Biochemist: The target is a RelE/ParE family toxin from a type II toxin-antitoxin system of Endozoicomonas.

Target sequence: MGSVMSANYTVRQKAQEDVASIWLYTAGQWGEEQADRYLKKIRDKFEWLADNPRAGQRRKDIDPDIYGTPVGIHLILYDVIDEQPDIIAVIHQSSDVKNWLKAR

Starting nanobody, numbered sequentially: QVQLVETGGGLVQAGGSLRLSCATSGFTFRVKETGWYRQAPGKERELVASINVLDIPQYADSVKGRFTISRDNAKNTISLEMNSLKPDDTAVYYCNIKSYLNKGDNNWGQGTQVTVSS

Predicted structure:
Amino acid sequence: MGSVMSANYTVRQKAQEDVASIWLYTAGQWGEEQADRYLKKIRDKFEWLADNPRAGQRRKDIDPDIYGTPVGIHLILYDVIDEQPDIIAVIHQSSDVKNWLKAR
Amino acid sequence: QVQLVETGGGLVQAGGSLRLSCATSGFTFRVKETGWYRQAPGKERELVASINVLDIPQYADSVKGRFTISRDNAKNTISLEMNSLKPDDTAVYYCNIKSYLNKGDNNWGQGTQVTVSS
Repeated sequence: MGSVMSANYTVRQKAQEDVASIWLYTAGQWGEEQADRYLKKIRDKFEWLADNPRAGQRRKDIDPDIYGTPVGIHLILYDVIDEQPDIIAVIHQSSDVKNWLKAR
Repeated sequence: QVQLVETGGGLVQAGGSLRLSCATSGFTFRVKETGWYRQAPGKERELVASINVLDIPQYADSVKGRFTISRDNAKNTISLEMNSLKPDDTAVYYCNIKSYLNKGDNNWGQGTQVTVSS
């Protein structure tokens, strides 16, 4: 699976799929304007993590190297590679975290 | 149903510039991966540049610093600004839109010829 890099963070293919799925669900429930605002909220949090890569909560219950940071009703899962966040997944806060491990 | 129309190709001298545009109708593409590919005679089609759902661009090494991809989600267009063109950039350029969630949803335009003369 390919990652796409911005200047200061990377996003794994699974996380790109998650963001697309979140947009579609949100647009279906509340319209495209709300979906765009929520996507921007997610993107802004990725950029914030790039400036604060270790600010998330360590998620040793998942993996020793993984951090979690909330955004809206979702949880951003990421690790830190070369001092930059590497976004692994964006999952619903109440989701079974084991499901995203299958995409690894 | 997605319909893709490329414009902006043509003949240009080396060192020159072109701007390609791809317009689509039928639905928003802001949650799809969009981009430009090219194919020269006798070669395989290769990625030139793409933009993901987060508006993060990706470029082939051969075009970095010379080409810029952009996407206007309100107008449903994607563009490729090509500067410092070289004869090796001669190819048919194709617009591509693909779904993250349904791999069978992968759409191509008919292509536009770019020819760079020495």

Structural biologist: All structures and binding changes here come from computational prediction rather than laboratory measurement.

Biochemist: What happens in the first step, with T28R and L101F in the nanobody?

Structural biologist: Computed binding is about unchanged, so the starting design remains the current lead. R28 adds a salt bridge to target E32, and F101 reaches target E17, A20 and S21, where leucine meets only S21. Losses elsewhere, including binder D55's salt bridge to target R43, may offset these gains.

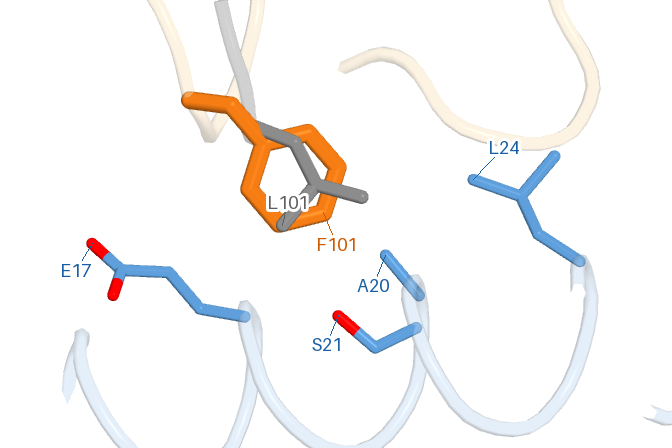
L101F beside target E17, A20, S21 and L24, with the old side chain gray, the new one orange and target residues blue. The close-ups each come from a single predicted structure, whose polar contacts are dashed; the discussion ignores those that don't recur across predictions.

Biochemist: What about Q58V, Y100L and L101K?

Structural biologist: Predicted affinity falls sharply, and the edits are dropped. In the lead's CDR3, Y100 lies against target Q16, E17 and A20, and L101 against target S21, while binder Q58 only grazes the toxin. The variant cannot be placed reliably, so blaming lost CDR3 packing is only an inference.

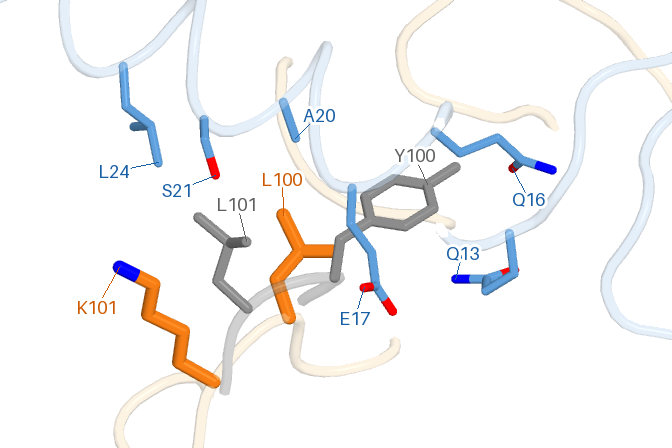
Y100L and L101K near target Q16, E17, A20 and S21.

Biochemist: And L54I, I56M and Y100F?

Structural biologist: The calculation strongly disfavors them. Binder residue 54 keeps target V19 and F46 and gains a backbone hydrogen bond to R43, but loses V11. Residue 56 trades target V4 and S6 for A7, and residue 100 loses target A20. These are conservative swaps, which suggests that exact shape matters.

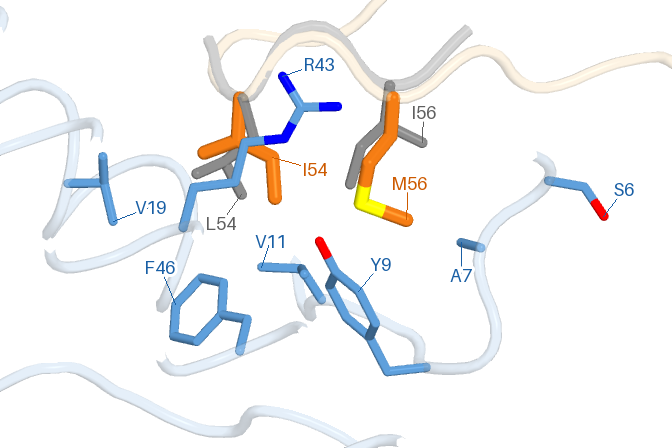
L54I and I56M among target A7, Y9, V11, V19, R43 and F46.

Biochemist: How do T28W and Q58E fare?

Structural biologist: Computed binding goes up, making this the current lead. Threonine has no stable partner, whereas W28 rests against target W23 and L24. Binder residue 58 stays marginal. Covering that hydrophobic helix surface plausibly helps, though neither edit is tested alone.

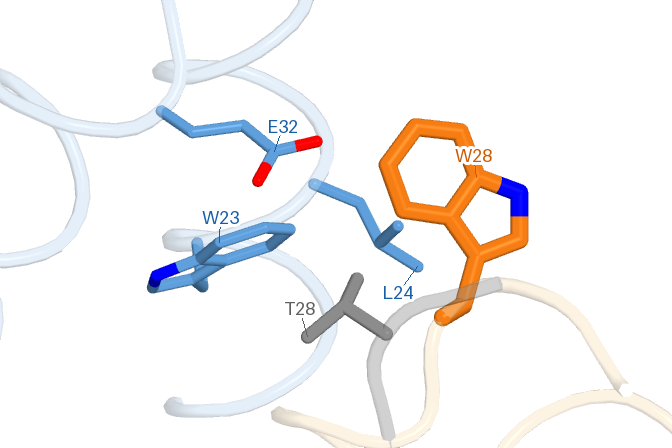
T28W beside target W23, L24 and E32.

Biochemist: What do R30L and V31D do to that lead?

Structural biologist: They are computed to be very unfavorable, leaving no trustworthy bound structure. In the lead, R30 pairs with target D36 and leans on W23, while V31 touches target A20, W23 and L24. Leucine cannot make the salt bridge, and burying aspartate on that nonpolar patch is probably costly.

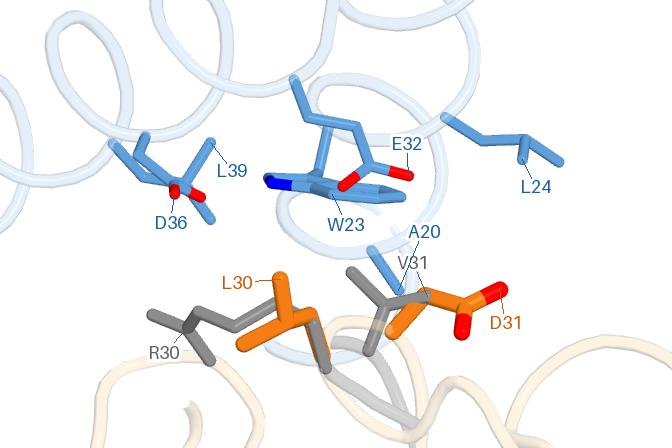
R30L and V31D near target A20, W23, L24 and D36.

Biochemist: What about K32Y with Y100F?

Structural biologist: Predicted affinity falls a long way, so the lead stands. Binder residue 32 has no lasting target contact either way. Y100 hydrogen-bonds to target Q16 and covers Q16, E17 and A20. Phenylalanine, lacking the hydroxyl, loses that bond and touches target M1 and Q16 instead. The hydroxyl may hold the ring in position.

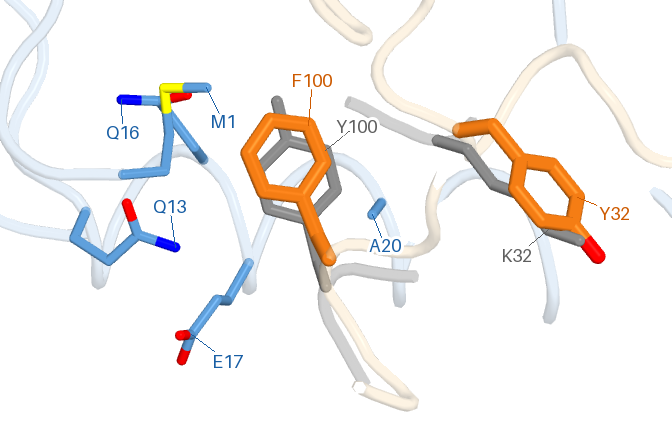
Y100F and K32Y with target M1, Q16, E17 and A20.

Biochemist: And W28T with V31L?

Structural biologist: Computed binding goes down steeply, and neither is kept. Restoring threonine removes residue 28's packing against target W23 and L24. Here L31 meets only target W23, whereas valine also reaches A20 and L24. Together they seem to leave CDR1 with little hold on the patch.

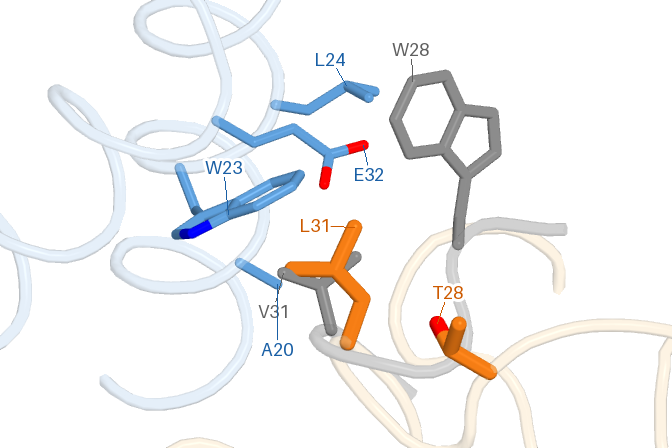
V31L and W28T near target A20, W23, L24 and E32.

Biochemist: What does V53T do alone?

Structural biologist: It is heavily disfavored by the calculation. Binder V53 sits against target Q16, V19 and A20, and the variant's placement is uncertain. Threonine is similar in size but replaces a methyl with a hydroxyl, so this site probably tolerates polarity poorly.

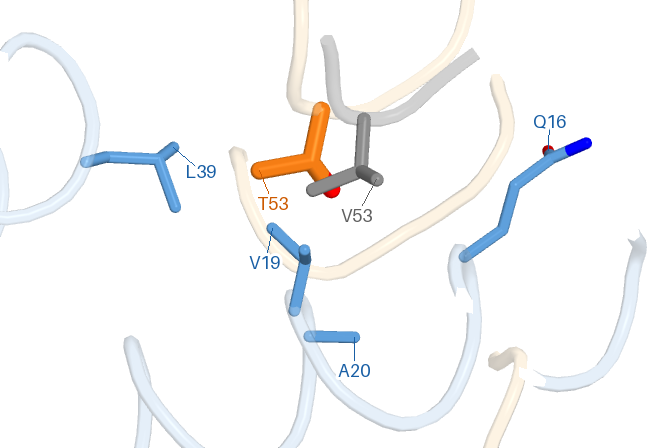
V53T among target Q16, V19, A20 and L39.

Biochemist: And K32Y alone?

Structural biologist: Predicted affinity rises, and this becomes the current lead. Neither lysine nor tyrosine contacts the target consistently, so the effect looks indirect. Binder W28 gains target A27 and a hydrogen bond to target E32, and binder R30 gains target L39, although binder V31 loses target L24. This also points to Y100F as the damaging edit in the earlier pair.

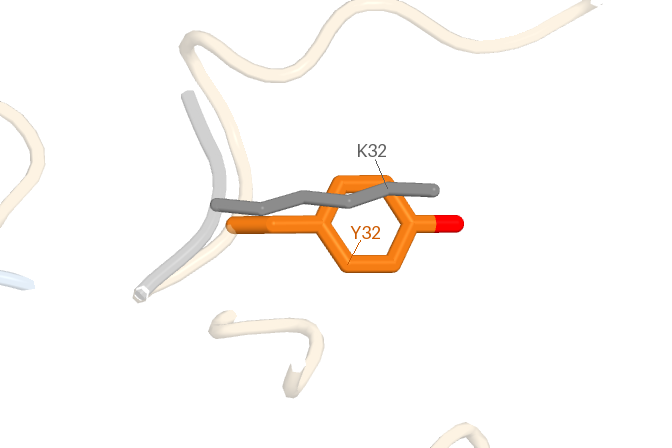
K32Y, with no target residue close enough to be drawn.

Biochemist: What comes of E33A with V53T?

Structural biologist: The pair is computed to be highly unfavorable and is discarded. Binder residue 33 loses target M1, and residue 53 loses target Q16, V19 and A20. The nanobody shifts, shedding CDR1 contacts too. That fits the result for V53T alone, though E33A may contribute.

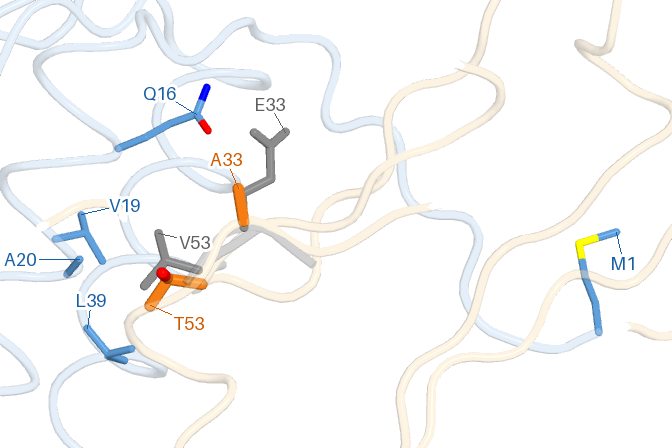
V53T and E33A with target M1, Q16, V19 and A20.

Biochemist: How about L54F?

Structural biologist: Computed binding goes down markedly, so leucine stays. Phenylalanine retains target V11, V19 and F46 and adds packing with L39, I42 and R43, while binder D55 loses its salt bridge to target R43. The contacts don't readily explain so large a drop, though the ring may crowd the pocket.

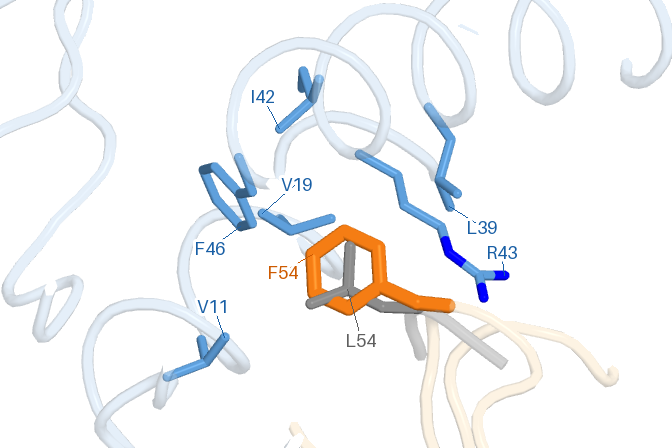
L54F among target V11, V19, L39, I42, R43 and F46.

Biochemist: What about the step combining F29L, V31L and T34S?

Structural biologist: The calculation favors it, and all three edits join the current lead. L31 holds target A20 and W23, as valine does, and also reaches L24. Binder residues 29 and 34 have no stable target contacts before or after. Leucine's reach may help, but it falls short when paired with W28T, so context seems to matter and no edit gets sole credit. Binder D55's salt bridge disappears here too, suggesting it is dispensable.

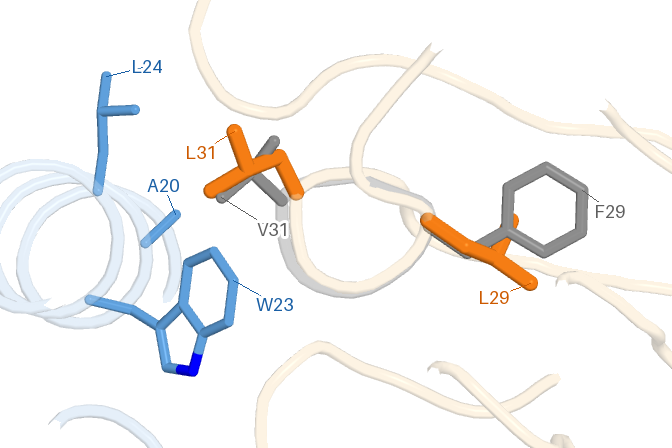
V31L and F29L with target A20, W23 and L24.

Biochemist: And W28F, I56V and L101R?

Structural biologist: Predicted affinity falls substantially, so the lead is unchanged. W28 spans target W23, L24, A27 and E32, but F28 only brushes E32 and cannot make the indole's hydrogen bond. Binder residue 56 moves from target Y9 to R43, and binder L54 loses target V11. R101 keeps target A20 and L24 and hydrogen-bonds to S21. Any of the edits could contribute.

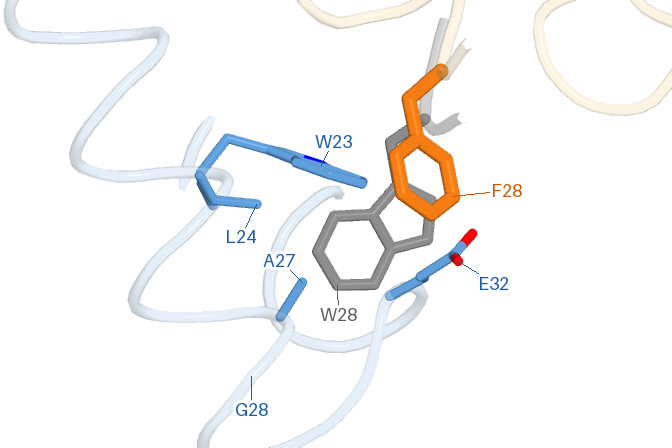
W28F beside target W23, L24, A27 and E32.

Biochemist: What do L31Q and V53P give?

Structural biologist: Computed binding goes far down, and both are rejected. Q31 loses target A20 and puts a polar amide against W23 and L24. Proline merely skims target V19 and A20, where valine packs. Binder L54 also loses its backbone hydrogen bond to target R43, and binder R30 approaches that same arginine, possibly adding repulsion.

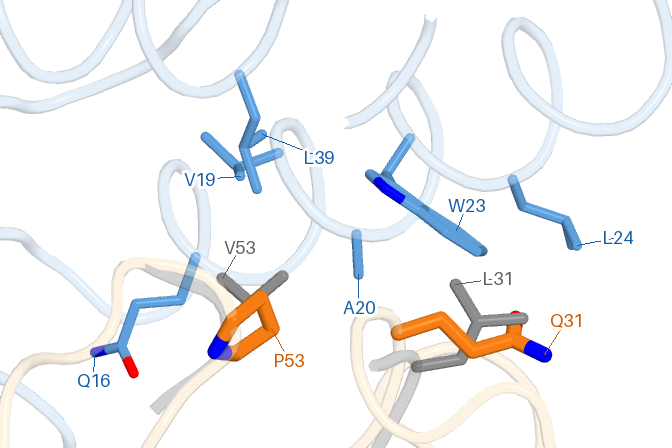
L31Q and V53P near target Q16, V19, A20, W23 and L24.

Biochemist: How do R30V, I56F and L101Y compare with the lead?

Structural biologist: They are strongly disfavored by the calculation. In the lead, R30 engages target W23, L39 and D36, I56 meets target Y9, and L101 covers target A20, S21 and L24. The variant has no dependable binding geometry, so the missing charge and bulkier rings are only possible causes.

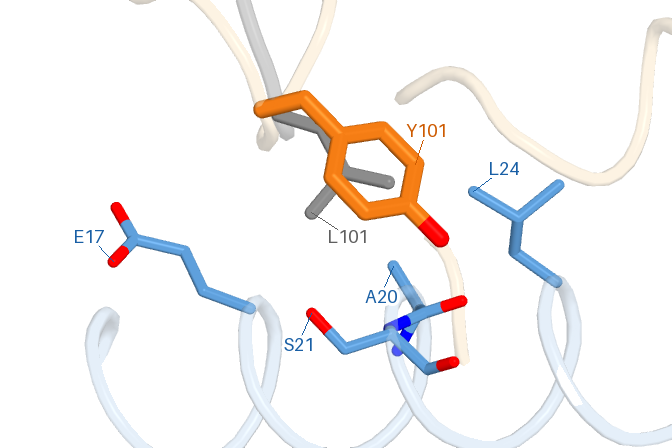
L101Y, laid onto the earlier design's pose, beside target E17, A20, S21 and L24.

Biochemist: And W28I with K103P?

Structural biologist: Predicted affinity holds roughly steady, and the lead is retained. I28 keeps only target W23, giving up L24, A27 and the hydrogen bond to E32. Binder residue 103 has no persistent target contact in either form. The contacts don't explain why this costs so little.

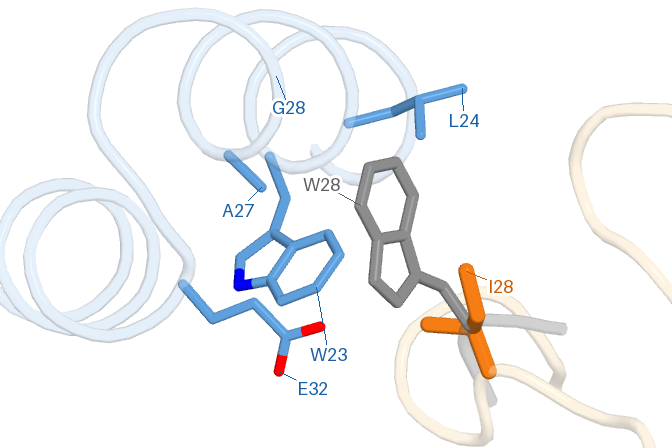
W28I beside target W23, L24, A27 and E32.

Biochemist: Which design is best overall?

Structural biologist: The one carrying T28W, F29L, V31L, K32Y, T34S and Q58E. Its computed binding is far above the start's, and its interface is predicted with confidence.

Final sequence: QVQLVETGGGLVQAGGSLRLSCATSGFWLRLYESGWYRQAPGKERELVASINVLDIPEYADSVKGRFTISRDNAKNTISLEMNSLKPDDTAVYYCNIKSYLNKGDNNWGQGTQVTVSS

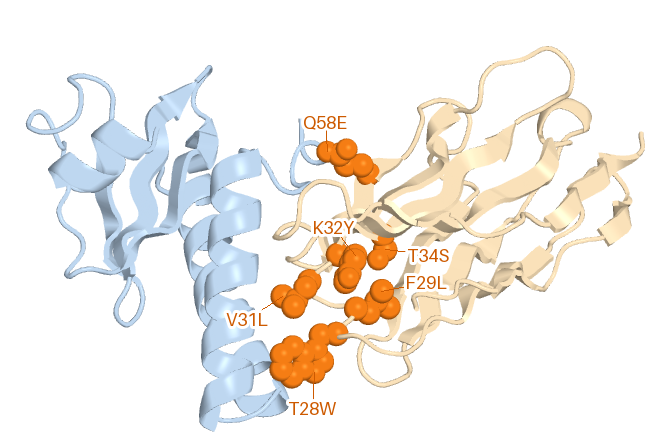
The final complex, with the target pale blue, the binder pale orange and side chains that differ from the start as orange spheres.

Biochemist: So what does this target want from a binder?

Structural biologist: The predictions favor closely fitted hydrophobic side chains with a few polar anchors. In CDR1, they favor W28 and L31 over target W23 and L24, although isoleucine at 28 is tolerated alongside K103P. Binder R30 supplies the charge for target D36, and binder Y32 seems to help indirectly.

In CDR2, they favor nonpolar V53 against target V19 and A20, and L54 among target V11, V19 and F46, with I56 beside target Y9. In CDR3, they favor Y100 with its hydrogen bond to target Q16, and L101 over target A20, S21 and L24.

The clearest things to avoid in the binder are polar threonine at 53, bulky phenylalanine at 54 and losing the hydroxyl at 100. Combined edits also argue against polar residues at 31 and against replacing R30. Extra contacts alone do not guarantee higher predicted affinity.